A nanobody against the UPF0250 protein Kkor_0335

Target, Kkor_0335 from Kangiellaceae: MTQNYDRDELWQFPCEICFKVMAVNRDGIDMEVAEVVNRHAPNDYSPASKLSRDGNYVSLSFMVVVETKEQVDAMYREVFTVEGVKMTL

Starting nanobody: EVQLVESGGGLVQPGGSLRLSCAASGFTDDFLYASWVRQAPGKGLEWVATIRYETGKKDYVDSVKGRFTISRDNAKKSLYLQMNSLRAEDTAVYYCAKLGPGPSSKAYRGQGTLVTVSS

The target site combined helical residues K69, V72, D73, Y76, R77 and F80 with a largely extended stretch from V85 to L89, an N-terminal segment from Q3 to W11, and M22, R53 and Y57. Numbering is sequential along each chain and follows no antibody scheme. All structures were modelled, and the effects on binding are computed estimates, untested by experiment. Each trial edited the template, the best design so far, beginning with a nanobody that could not be reliably placed on the target.

Trial 1 changed D to A at position 59, in CDR2. With this edit, recognition of the target was predicted to deteriorate. Neither design had a dependable pose, so contacts could not explain why.

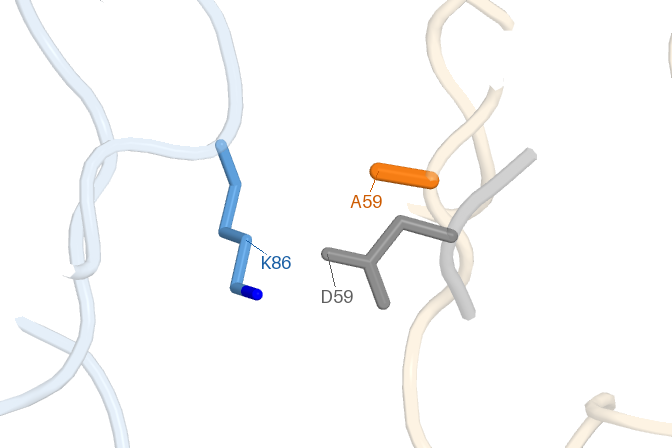
D to A at position 59, with the old side chain gray, the new one orange and target K86 blue. These views use one predicted model apiece and draw its polar contacts as dashes; the text counts only contacts that most of the models share.

Trial 2 made four CDR3 edits: P to L at position 101, P to Y at 103, S to N at 104 and K to R at 106. The variant's predicted grip tightened, and it became the template. A pose emerged with binder L101 against target R77, while Y103, N104 and R106 only grazed the target, mostly its N-terminal segment. Removing two prolines may have freed the loop, but no edit could be credited alone.

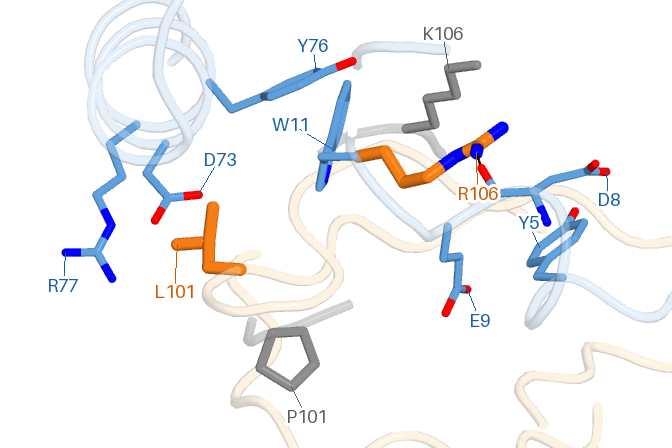
K to R at position 106 and P to L at 101, with target D8, E9, Y76 and R77.

Trial 3 changed S to R at position 105, in CDR3, and the computed affinity declined. The serine had rested against target D73 and hydrogen-bonded to it; the variant had no reliable pose. Although its charge complemented D73, arginine was perhaps too long to fit.

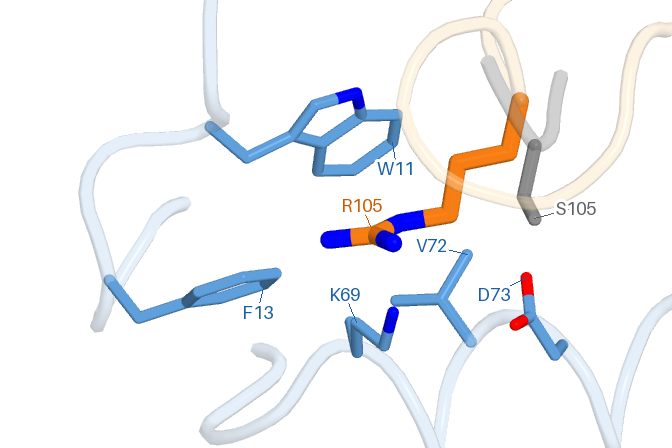
S to R at position 105, with target W11, K69, V72 and D73.

Trial 4 combined L to N at position 101, S to H at 105 and A to Q at 107, all in CDR3. The expected result was a loss of binding. The pose became uncertain, possibly because polar groups replaced binder L101 and A107, which had lain against target R77 and against T88 and L89, respectively.

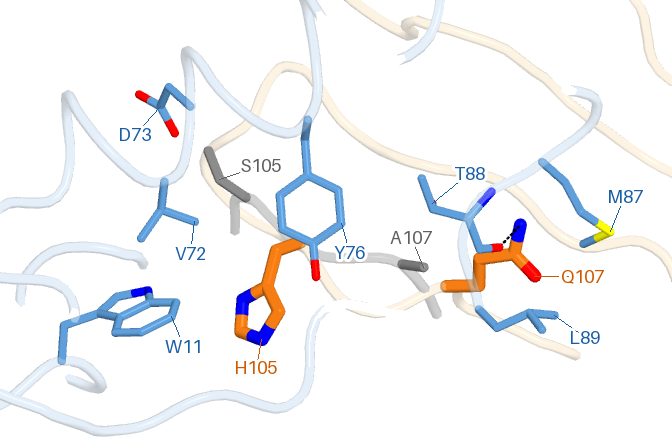
S to H at position 105 and A to Q at 107, with target D73, T88 and L89.

Trial 5 spanned all three CDRs: L to I at position 32, T to S at 50, G to T at 102 and R to Y at 106. Recognition was predicted to deteriorate sharply. In the template, T50 had hydrogen-bonded to the target's K86 backbone, and the G102 backbone to target K69. Losing glycine may have strained CDR3, but no trustworthy pose remained to show this.

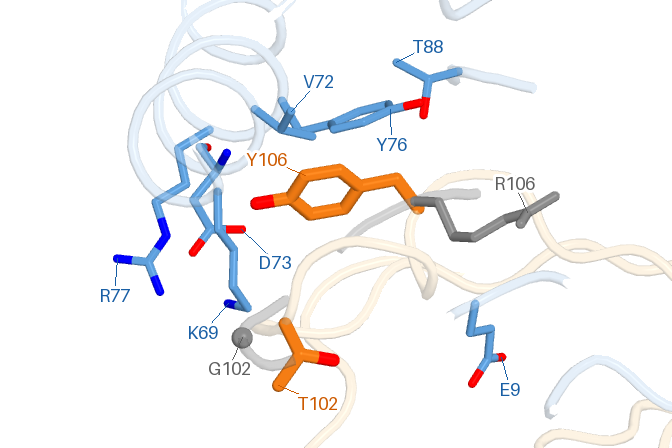
R to Y at position 106 and G to T at 102, laid onto the template's pose, with target E9, K69 and Y76.

Trial 6 changed S to P at position 105. The modelled grip tightened, and the edit was kept. Proline gave up the hydrogen bond to target D73 but nestled against K69, V72 and D73. Binder L101 also gained contact with target D73 and Y76, and the G102 backbone bonded to D73, suggesting that the rigid ring shaped the loop to the helix.

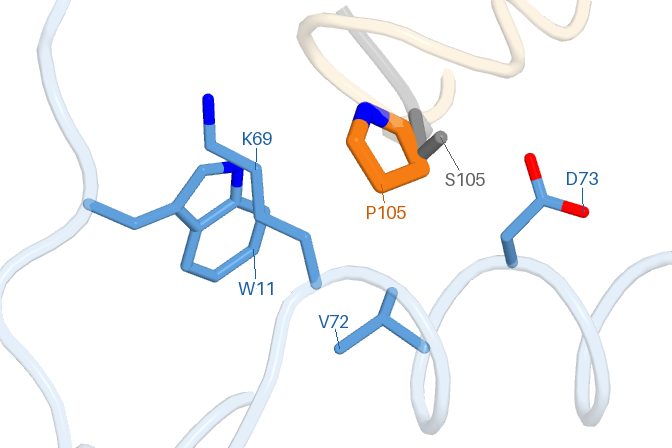
S to P at position 105, with target K69, V72 and D73.

Trial 7 changed Y to A at position 33 and A to S at 34, in CDR1, and A to T at 107. Predicted affinity improved, giving a new template. Binder A33 retained the tyrosine's contact with target F80 but relinquished M87 and T88, while position 34 made no steady contact either way. Binder T107 stayed against target L89 and hydrogen-bonded to T88, perhaps taking over from the tyrosine. Binder R52 gained a bond to the target's V85 backbone, and L99 reached target F80. The edits' contributions could not be separated.

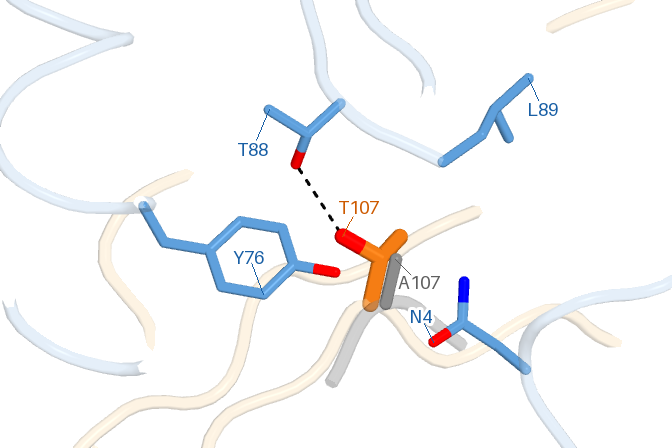
A to T at position 107, with target Y76, T88 and L89.

Trial 8 combined K to I at position 58, in CDR2, with Y to P at 103, P to A at 105 and T to V at 107. The expected result was a large loss of binding. Binder A105 merely brushed the helix, and V107 lacked the hydroxyl that had bonded to target T88. Framework V37 and W47 also lost target M87, whereas contacts at positions 58 and 103 were unchanged.

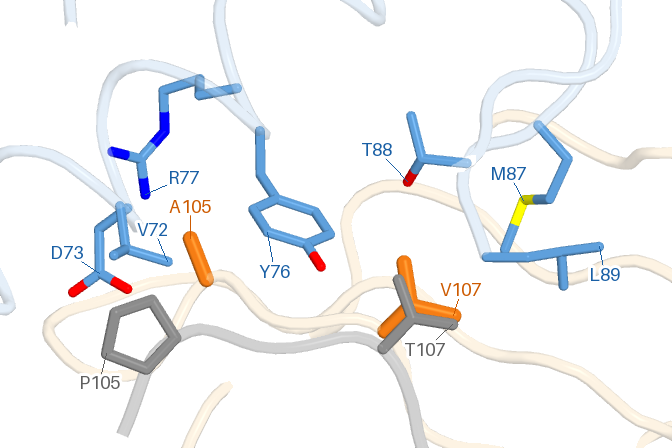
T to V at position 107 and P to A at 105, with target D73, Y76, T88 and L89.

Trial 9 changed L to Y at position 32, in CDR1. Recognition was predicted to improve, and the edit was carried forward. Leucine had touched target F80, whereas tyrosine reached both F80 and R77, plausibly because its broad ring suited both an aromatic neighbour and an arginine.

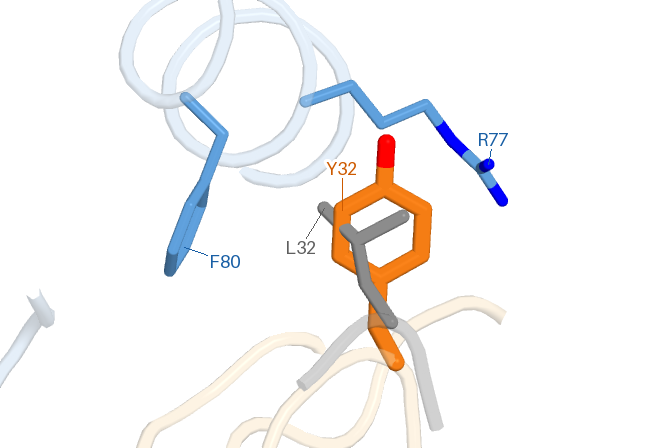
L to Y at position 32, with target R77 and F80.

Trial 10 changed S to M at position 35, in CDR1, and the modelled grip loosened greatly. Both residues touched target M87, but binder E46 lost its salt bridge to target R53, and Y103 and P105 lost target K69. The longer side chain may have wedged the partners apart.

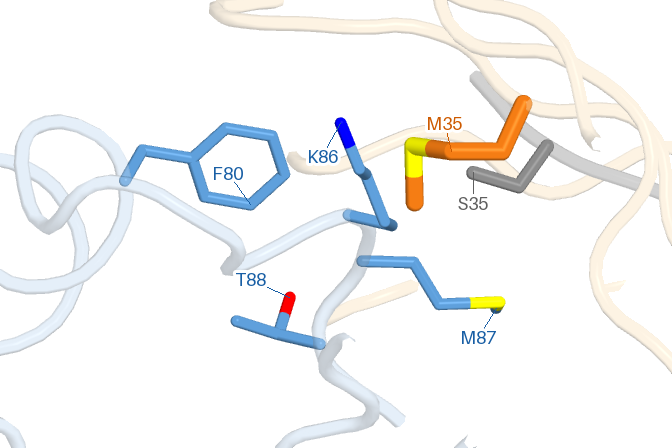
S to M at position 35, with target F80 and M87.

Trial 11 combined A to M at position 33, R to V at 52 and N to V at 104, one in each CDR. Computed affinity declined steeply. Binder M33 added contact with target M87, but the pose shifted. The valine side chains could not replace the hydrogen bonds from binder R52 to the target's F80 and V85 backbone, or from N104 to target R7 and W11.

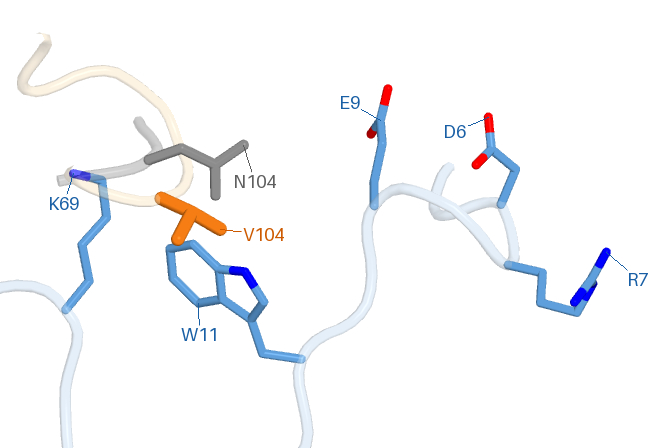
N to V at position 104, with target R7 and W11.

Trial 12 changed R to K at position 52, D to F at 59, T to V at 107 and Y to H at 108. The predicted result was a large loss of binding, with no dependable pose. Removing the salt bridge from binder D59 to target K86 and the hydrogen bond from T107 to target T88 may have contributed.

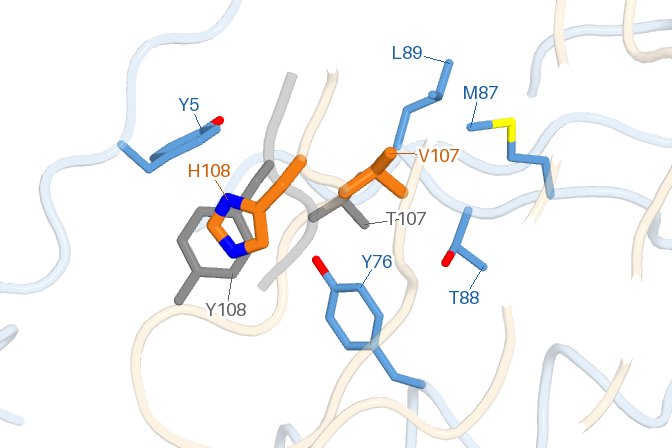
T to V at position 107 and Y to H at 108, with target Y5, T88 and L89.

Trial 13 changed Y to L at position 32, S to A at 34, G to S at 100 and Y to E at 103. Recognition was expected to deteriorate. Binder E103 formed a salt bridge with target K69 in place of a backbone hydrogen bond, but position 32 lost target F80, and binder N104 its bond to target W11. Positions 34 and 100 still made no steady contact.

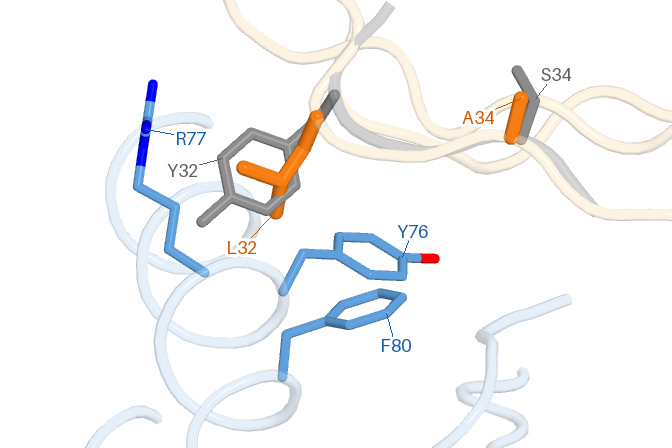
Y to L at position 32 and S to A at 34, with target R77 and F80.

Trial 14 changed P to N at position 105, and the predicted grip loosened greatly. Asparagine kept target V72 and D73 but lost W11 and K69, and binder L101 parted from target D73 and Y76. New hydrogen bonds elsewhere apparently could not compensate for proline's nonpolar fit and rigidity.

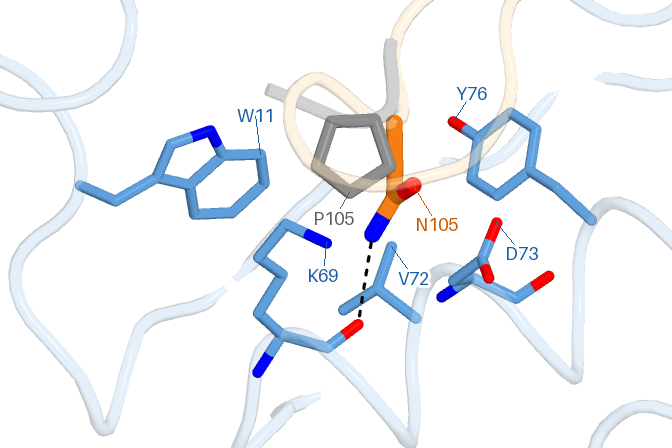
P to N at position 105, with target W11, K69, V72 and D73.

Trial 15 changed T to Q at position 50, D to W at 59, N to E at 104 and Y to I at 108. Computed affinity declined sharply, and the pose became uncertain. Binder T50 and D59 had both held target K86, and Y108 had rested on target Y5, so several supports were probably disturbed together.

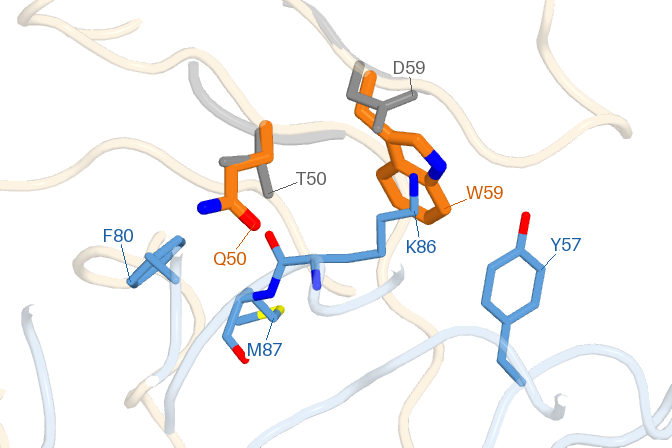
D to W at position 59 and T to Q at 50, laid onto the template's pose, with target Y57, K86 and M87.

Trial 16 changed N to F at position 104, in CDR3. The expected result was essentially no change in binding. Hydrogen bonds to target W11 and the R7 backbone gave way to packing against R7, suggesting that they were dispensable or that the ring compensated.

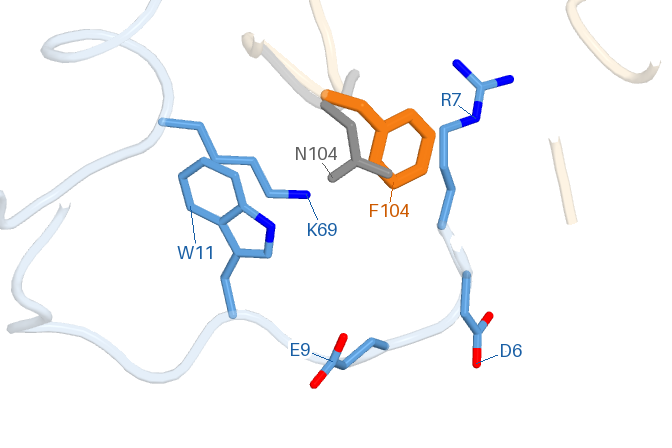
N to F at position 104, with target R7 and W11.

Trial 17 changed R to Y at position 52, D to G at 59, L to F at 101 and Y to D at 108. Recognition was predicted to deteriorate severely. All four residues had made contacts, including binder L101 with target D73, Y76 and R77, but without a reliable pose the cause remained unresolved.

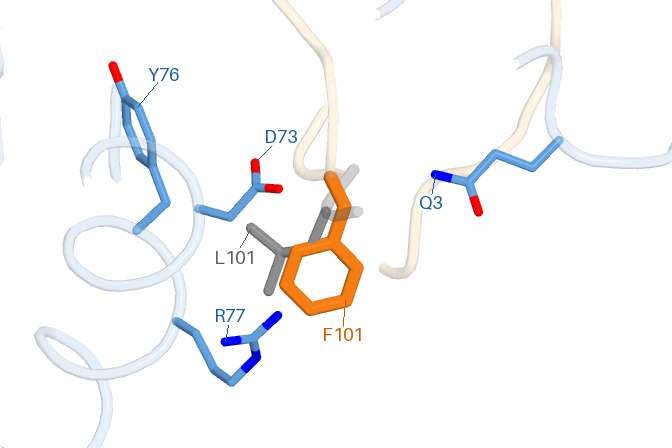
L to F at position 101, with target D73, Y76 and R77.

The best design came from trial 9 and included the edits of trials 2, 6 and 7. Its interface was confidently modelled, and it was predicted to bind far better than the start.

Final nanobody: EVQLVESGGGLVQPGGSLRLSCAASGFTDDFYASSWVRQAPGKGLEWVATIRYETGKKDYVDSVKGRFTISRDNAKKSLYLQMNSLRAEDTAVYYCAKLGLGYNPRTYRGQGTLVTVSS

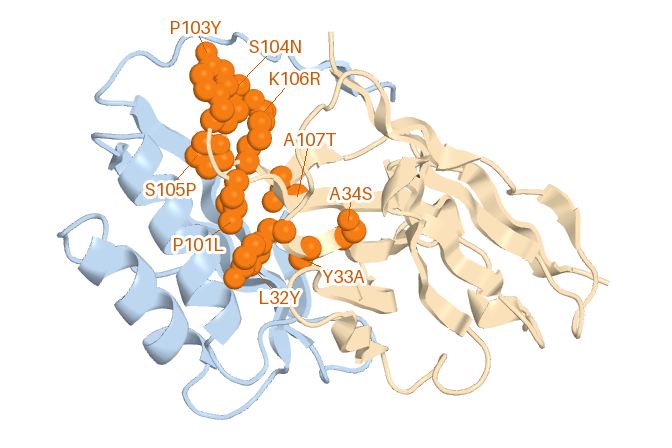
The final complex, with the target pale blue, the binder pale orange and side chains that differ from the start as orange spheres.

The predictions favored a binder that fitted the target's helix with leucine at position 101, backbone hydrogen bonds from 102 and 103, proline at 105 and tyrosine at 32, the last two supported by single edits. Along target V85 to L89, they favored keeping binder T50, R52 and T107 for hydrogen bonds, D59 for a salt bridge, and framework V37 and W47 for nonpolar packing, although this evidence was less direct. Binder Y108 covered target Y5, and position 104 accepted asparagine or phenylalanine. The predictions argued against a long side chain at 35, against replacing proline at 105 and, more tentatively, against bulk at 33 or stripping the polar groups from 52, 59 and 107.